# Fitting a minibinder to NirD

An arginine stood out at this binding site as its only helical residue, surrounded by strands and loops. It belonged to the target, NirD, the small subunit of a nitrite reductase from Pseudomonadota.

Target sequence: MDKMTNWTDICDVNDILPNSGRAALYGGEQVAIFRITRNGKDAYFAVGNYDPCSGANVMSRGIVGNIGDKTVVASPVYKQHFCLDTGECLEEGQNLKTWPVRVEGDRVLLTS

The starting minibinder, 87 residues long: QARILSFMIPRFTFSGKQGDQYRFVSIAFNFDPENPDDEKIEFTPEKLKEMFKDFGVEVPDEEIEKVSEEFKKAKEEMKKALEEALQ

Predicted starting complex, target first:
Amino acid sequence: MDKMTNWTDICDVNDILPNSGRAALYGGEQVAIFRITRNGKDAYFAVGNYDPCSGANVMSRGIVGNIGDKTVVASPVYKQHFCLDTGECLEEGQNLKTWPVRVEGDRVLLTS
Amino acid sequence: QARILSFMIPRFTFSGKQGDQYRFVSIAFNFDPENPDDEKIEFTPEKLKEMFKDFGVEVPDEEIEKVSEEFKKAKEEMKKALEEALQ
């Protein structure tokens, strides 16, 4: 058995609407968890809710979509775009922190 | 411990074709009544049009106006709910 990180149960998959994000408190940090549904399949991403460009905890309310082959979230305040999988800011600026996310059954789990 | 911080609110998803590839853009209205930063978010029709265009999706002005109005309505409804919870 491999050494396991400690996975924390956050919510039900249906607590997050398809193609949207929702903020959760995890380890004292606000984490924006995104559920991206394409072609009938879900992918989950977790990034910091803190938007370094605006200084506000708003990333869960960002506009999501694809740009090229990247799935991104746009800041709802300044419109900067961040890759959901890496946190990379597509413009000039700081990146978002990311967390590993996993789904087991109907549960969304985070680890650090 | 971990917990969800916001109310779930309806979303809008738009898609379009760019060449042989589909593009999508999606916006959801979720609010945290304890988050003072919620007031920093404003979705005017002009801002929404620019943001949707960044994703390569052309959304008709009628739909953009609807999203903007629904955001204002959802924000006001959440403010009312917060006021009731504090009384």

That arginine was the target's Arg61. Below, target residues are labelled as such, and all others belong to the binder. Every structure was modelled and every effect came from comparing predicted interfaces, so nothing was measured.

1. S26D, N35Y, K47D and F55H versus the starting design: predicted binding was far weaker. Phe55, in helix 3, had rested against a target patch that included Ile63, Val64, Ile67, Val72 and Ala74. Histidine gave up those hydrophobic contacts and hydrogen bonded to the target's Asn66 backbone and His81, probably a poor exchange. Asp47 gained a salt bridge to target Lys79, but Glu50 lost its own.

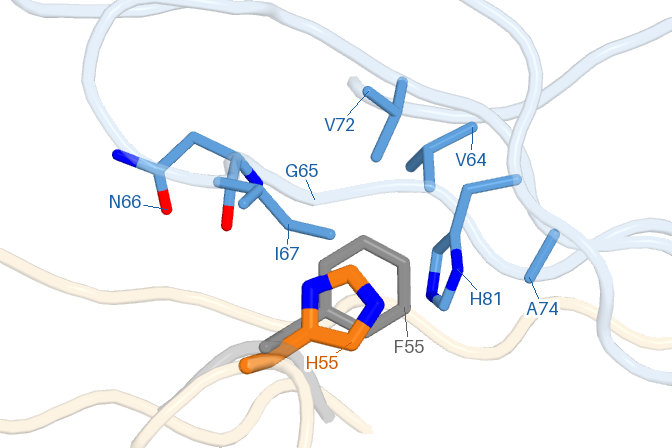
F55H near the target's Ile67, Val72 and His81, with the old side chain gray, the new one orange and target residues blue. Throughout, dashed lines are the polar contacts of just the one model drawn; some don't hold up in repeat predictions, and the text doesn't count them.

2. With R3K, F24S, A28W and I41E, predicted binding weakened sharply. The binder could not be placed reliably, leaving only the old contacts as clues. Phe24 in strand 2 had covered the target's Val64 through Asn66, and loop residue Ile41 had touched target Val58 and Pro76. Serine and glutamate would plausibly supply little of that nonpolar packing.

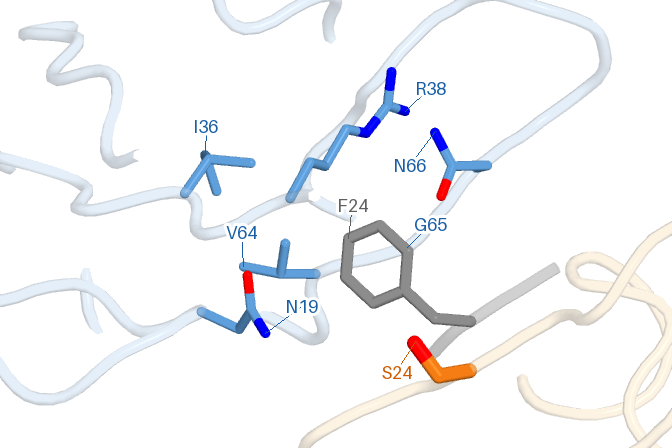
F24S beside the target's Arg38, Val64, Gly65 and Asn66.

3. Binding-wise, the A2I, Y22N, R23N and F55T variant was predicted to be severely impaired. Asn23 gained a hydrogen bond to target Asn66, but Thr55 only grazed the surface that phenylalanine had covered, suggesting it was too small and polar. Lys47, Glu50 and Met51, on the same helix, also lost contact with target Lys79.

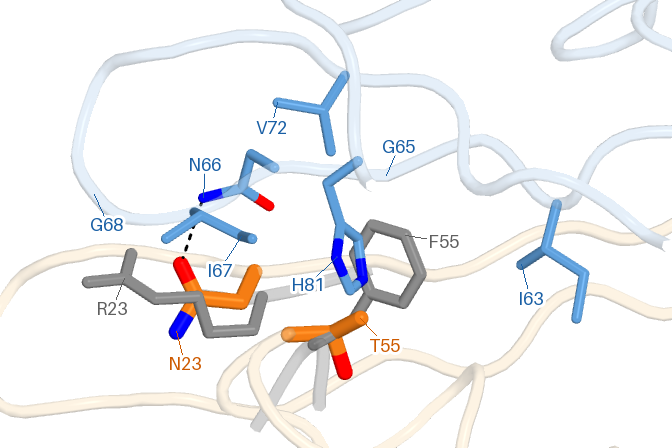
F55T and R23N with the target's Ile63, Asn66, Ile67 and His81.

4. A2K, R3H, I27L and F55I gave weaker predicted binding than the best design so far. Leu27 preserved the contact with target Ile63, while His3 lost a backbone hydrogen bond to target Leu25. Ile55 reached only the target's Ile63 and Gly65, hinting that a hydrophobic side chain here also needed the breadth of a ring.

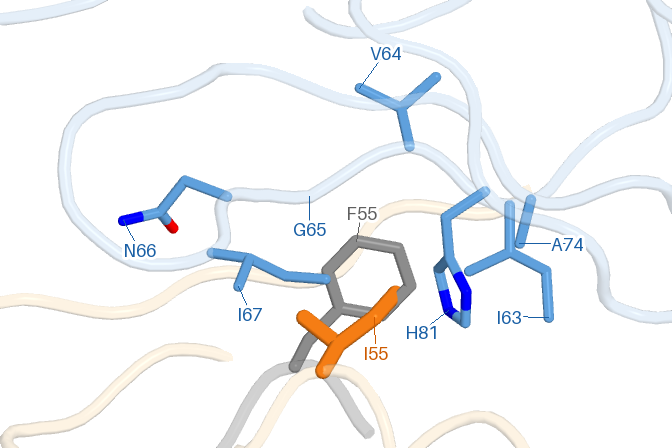
F55I near the target's Ile63, Gly65, Ala74 and His81.

5. With S26E and K40I, modelled binding declined. Ser26 in strand 2 had hydrogen bonded to the backbone of target Asn19, whereas glutamate bonded to its side chain. Ile40 added packing against target Val77, but Phe52 left target Ile63. A long, charged residue may have fitted poorly where a small hydroxyl had sat.

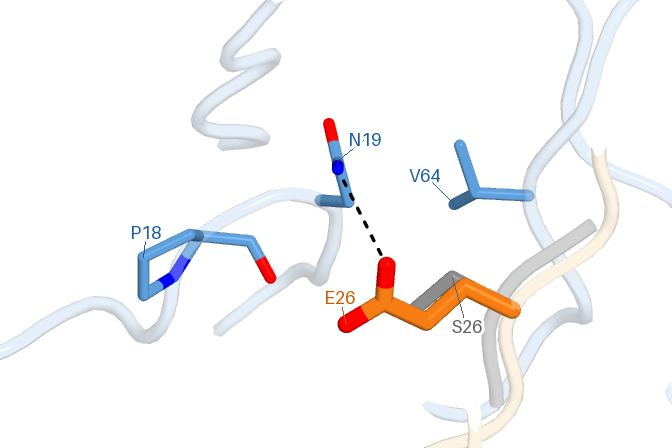
S26E beside the target's Pro18, Asn19 and Val64.

6. In predicted binding, the R11V, F31Q, K40I and F52M variant was essentially unchanged. In strand 1, Val11 exchanged arginine's contacts with target Pro18 for packing against target Leu17 and Ser20. Ile40 again met target Val77, while Met52 lost touch with target Ile63. Gains and losses may have cancelled, and the starting design stayed.

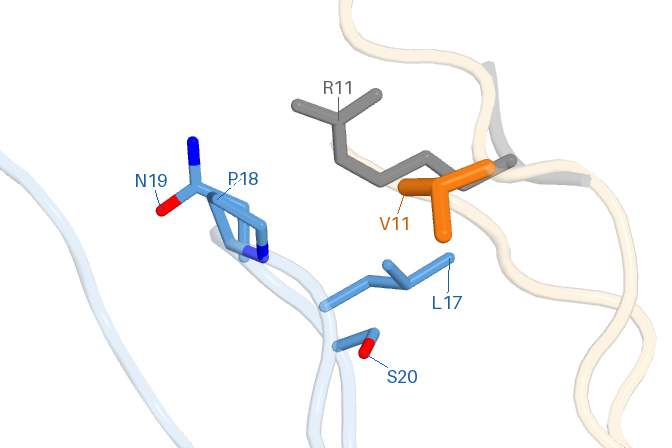
R11V along the target's Leu17, Pro18, Asn19 and Ser20.

7. L5K, F31Y, K40S and F55R versus the best design so far: computed binding was much weaker. No dependable arrangement of the complex emerged. Leu5 in helix 1 had lain against the target's Ala23, Ala24 and Leu25, and Phe55 against its hydrophobic patch, so positive charges at those positions were probably hard to accommodate.

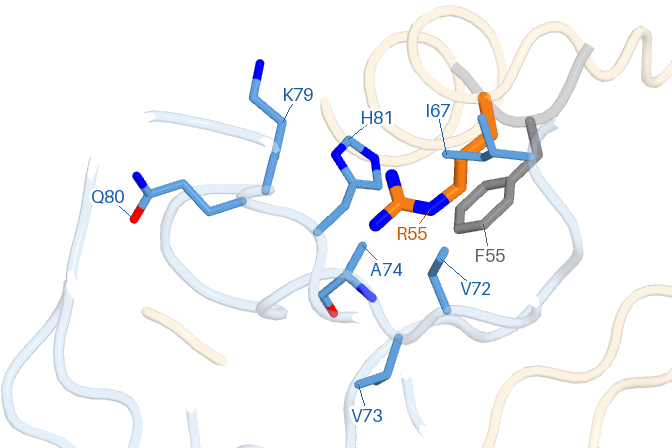
F55R, overlaid on the earlier design's pose, near the target's Val72, Ala74, Lys79 and His81.

8. With I4F, F24I, D32Q and D38Q, binding was predicted to weaken. Ile24 only skimmed the target strand, without phenylalanine's packing or the backbone hydrogen bonds to target Asn66. In helix 2, neutral Gln38 gave up the salt bridge to target Arg61. New contacts from Phe4 and Gln32 apparently did not compensate.

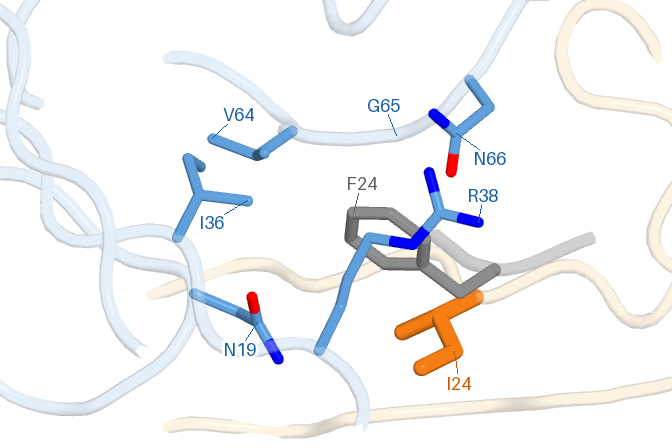
F24I near the target's Asn19, Val64, Gly65 and Asn66.

9. Binding-wise, the R11Q, D20N, E34K and F43Y variant was improved in the prediction, and all four mutations were carried forward. Gln11 kept the hydrogen bond to the backbone of target Pro18 and added one to that of target Asn19. Loop residue Tyr43 retained the ring's packing against target Pro76 and also reached target Ile63. Neither Asn20 nor Lys34 made lasting contact, so the other two were likelier contributors, though none was tested alone.

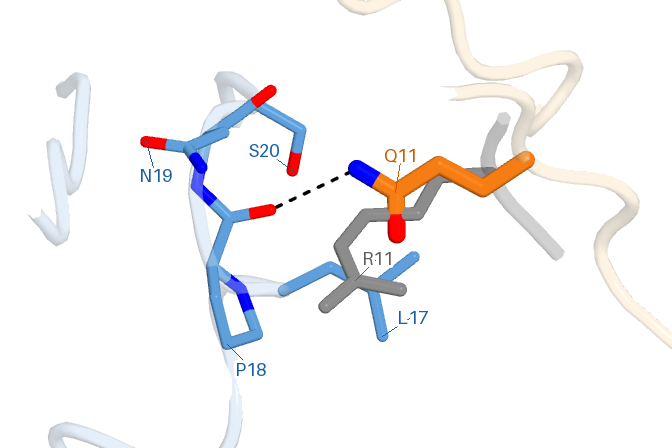
R11Q beside the target's Leu17, Pro18, Asn19 and Ser20.

10. Q11S, Q21S, I41M and Y43K left predicted binding far weaker than in design 9, now the best design so far. Ser11 lost glutamine's hydrogen bonds, presumably for lack of reach. Met41 no longer met target Val58, and Lys43 left target Ile63 and only brushed target Pro76. This nonpolar surface seemed to prefer a branched side chain and a ring to flexible replacements.

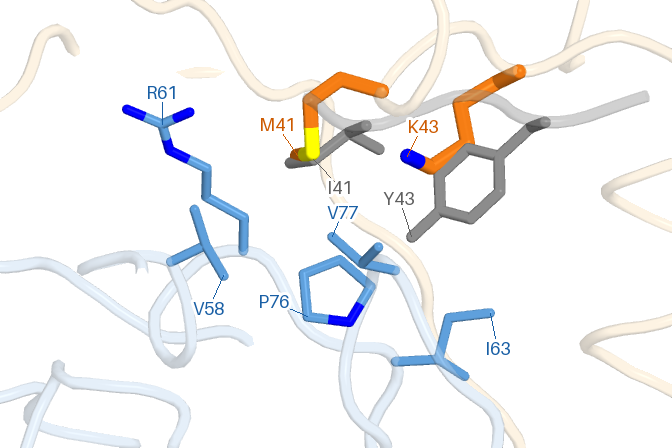
I41M and Y43K with the target's Val58, Arg61, Ile63 and Pro76.

11. With N20D, F24Y, S26N and N30E, predicted binding fell. Tyr24 kept most of phenylalanine's contacts, Asn26 preserved serine's hydrogen bonds, and Glu30 added a salt bridge to target Arg22. Tyr24 and Gln11 did lose contact with target Asn19, but the contacts offered no clear explanation.

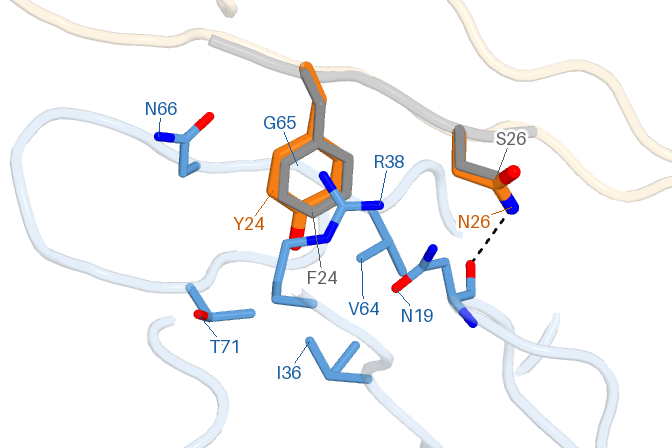
F24Y and S26N near the target's Asn19, Arg38, Val64 and Asn66.

12. The S26D, D37L, K47N and E50Q variant was badly impaired in modelled binding, and its position on the target was uncertain. Asp37 had hydrogen bonded to the backbone of target Asn57, and Lys47 to that of target Pro76 and Val77, while Glu50 had paired with target Lys79. Disturbing these polar links together with Ser26 may have been too much.

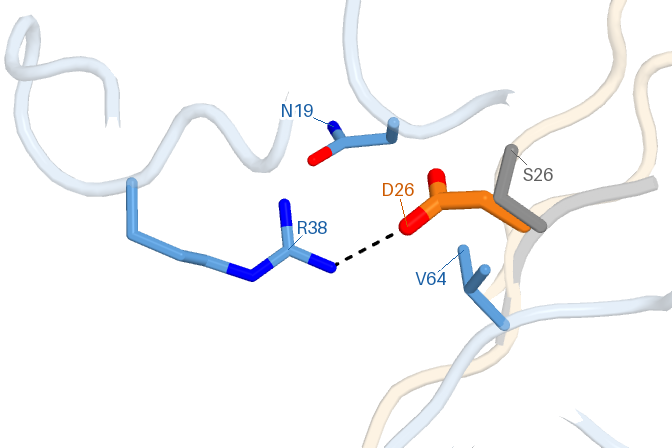
S26D with the target's Asn19, Arg38 and Val64.

13. N30W and I41F versus the best design so far: predicted binding was weaker. Both loop positions gained contacts, Trp30 with the target's Gly21 and Arg22, and Phe41 with target Val77. Meanwhile, Lys47 lost its hydrogen bond to that valine and Ile9 left target Leu17. The bulky rings may have disturbed the wider fit.

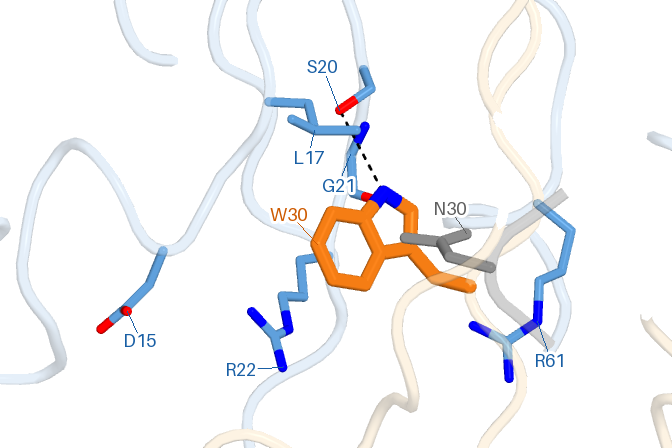
N30W near the target's Leu17, Gly21, Arg22 and Arg61.

14. With Y22T, S26M, N35Q and I41Y, computed binding dropped steeply, and the binder shifted on the target. Met26 lacked the hydroxyl that had bonded to the backbone of target Asn19. Tyr41 kept target Val58 but traded target Arg61 and Pro76 for the adjacent valine, again suggesting that a ring fitted less well than isoleucine.

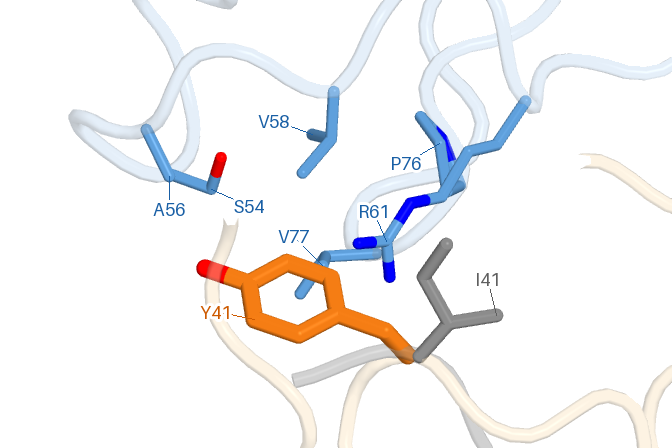
I41Y among the target's Val58, Arg61, Pro76 and Val77.

15. Binding-wise, the F24L, N30L, Y43H and E50L variant was expected to be greatly impaired. Leu24, like isoleucine before it, hardly reached the target strand. His43 held on to target Pro76 but lost target Ile63, and uncharged Leu50 could not form the salt bridge to target Lys79. Any of these losses could have contributed.

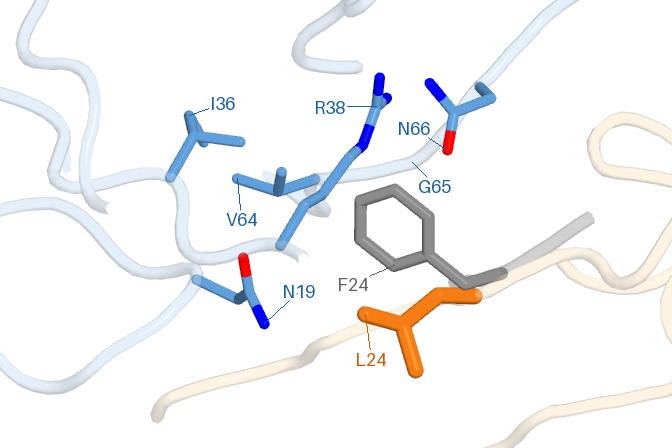
F24L beside the target's Arg38, Val64, Gly65 and Asn66.

16. F7S and Y22E gave stronger predicted binding than the best design so far, and both were kept. Position 7 in helix 1 made no consistent target contact before or after, and Glu22 in strand 2 retained tyrosine's backbone hydrogen bond to target Asn66. Neighboring Arg23 gained a hydrogen bond to the backbone of target Gly68, so the benefit may have been indirect.

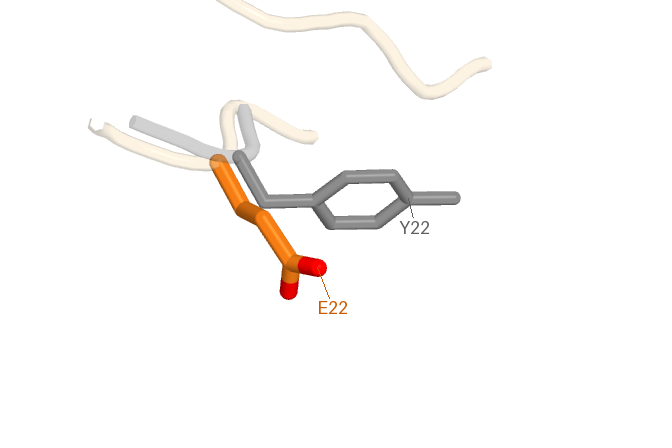
Y22E, with no target residue near enough to be drawn.

17. With I4L and F71H, predicted binding weakened relative to design 16. Leu4 brought new packing against the target's Cys11, Asp15 and Arg22, but Ile9 left target Leu17 and Phe24 lost its backbone pairing with target Asn66. Position 71 in helix 4 had no stable target contact in either form, so any effect there may have come through the binder's own fold.

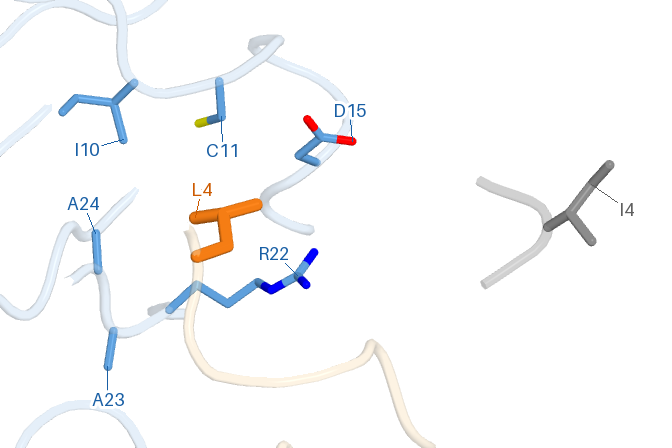
I4L, with the old binder overlaid on the new pose, near the target's Cys11, Asp15 and Arg22.

18. In computed binding, the F24V, D32G, D37N and D38H variant was heavily impaired. Small Val24 lost the ring's packing and the backbone hydrogen bonds to target Asn66. In helix 2, Asn37 dropped the hydrogen bond to target Asn57, and His38 the salt bridge to target Arg61. Loosening the strand and helix together probably explained the large decline.

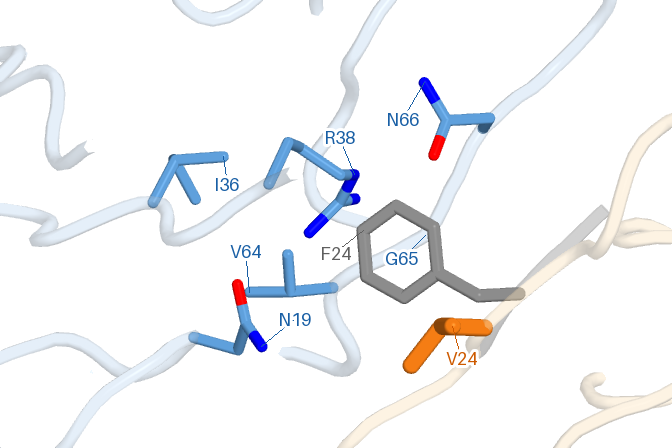
F24V near the target's Arg38, Val64, Gly65 and Asn66.

The best overall was design 16, which carried F7S, R11Q, D20N, Y22E, E34K and F43Y and was predicted to bind far better than the start, with a confidently modelled interface.

Its sequence: QARILSSMIPQFTFSGKQGNQERFVSIAFNFDPKNPDDEKIEYTPEKLKEMFKDFGVEVPDEEIEKVSEEFKKAKEEMKKALEEALQ

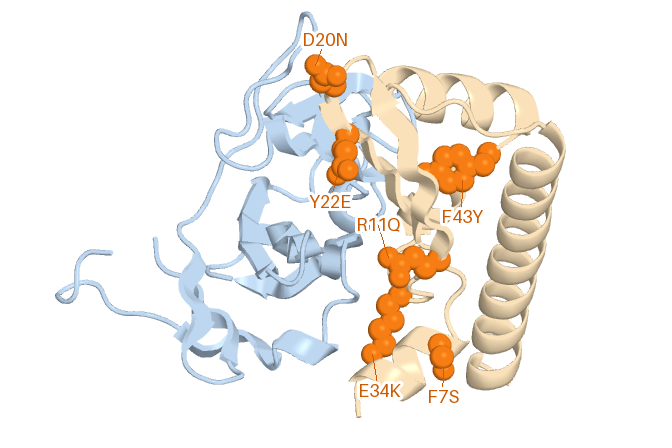
The whole final complex, with the target pale blue, the binder pale orange and the side chains that differ from the start as orange spheres.

For this target, the predictions favored a binder strand paired with the target's Val64 through Asn66, carrying phenylalanine at position 24 and a small serine at 26. They also favored Phe55 spread across the hydrophobic patch, branched Ile41 and aromatic Tyr43 around target Pro76, and Gln11 reaching the backbone of target Pro18. Acidic Asp38 and Glu50 complemented the target's Arg61 and Lys79.

The predictions disfavored designs with aliphatic or small residues at 24, larger ones at 26, rings at 41, smaller or charged ones at 55, or neutral replacements for those acids. Because mutations always came in groups, these preferences remained inferences, but extra contacts elsewhere generally failed to make up for disturbing this core.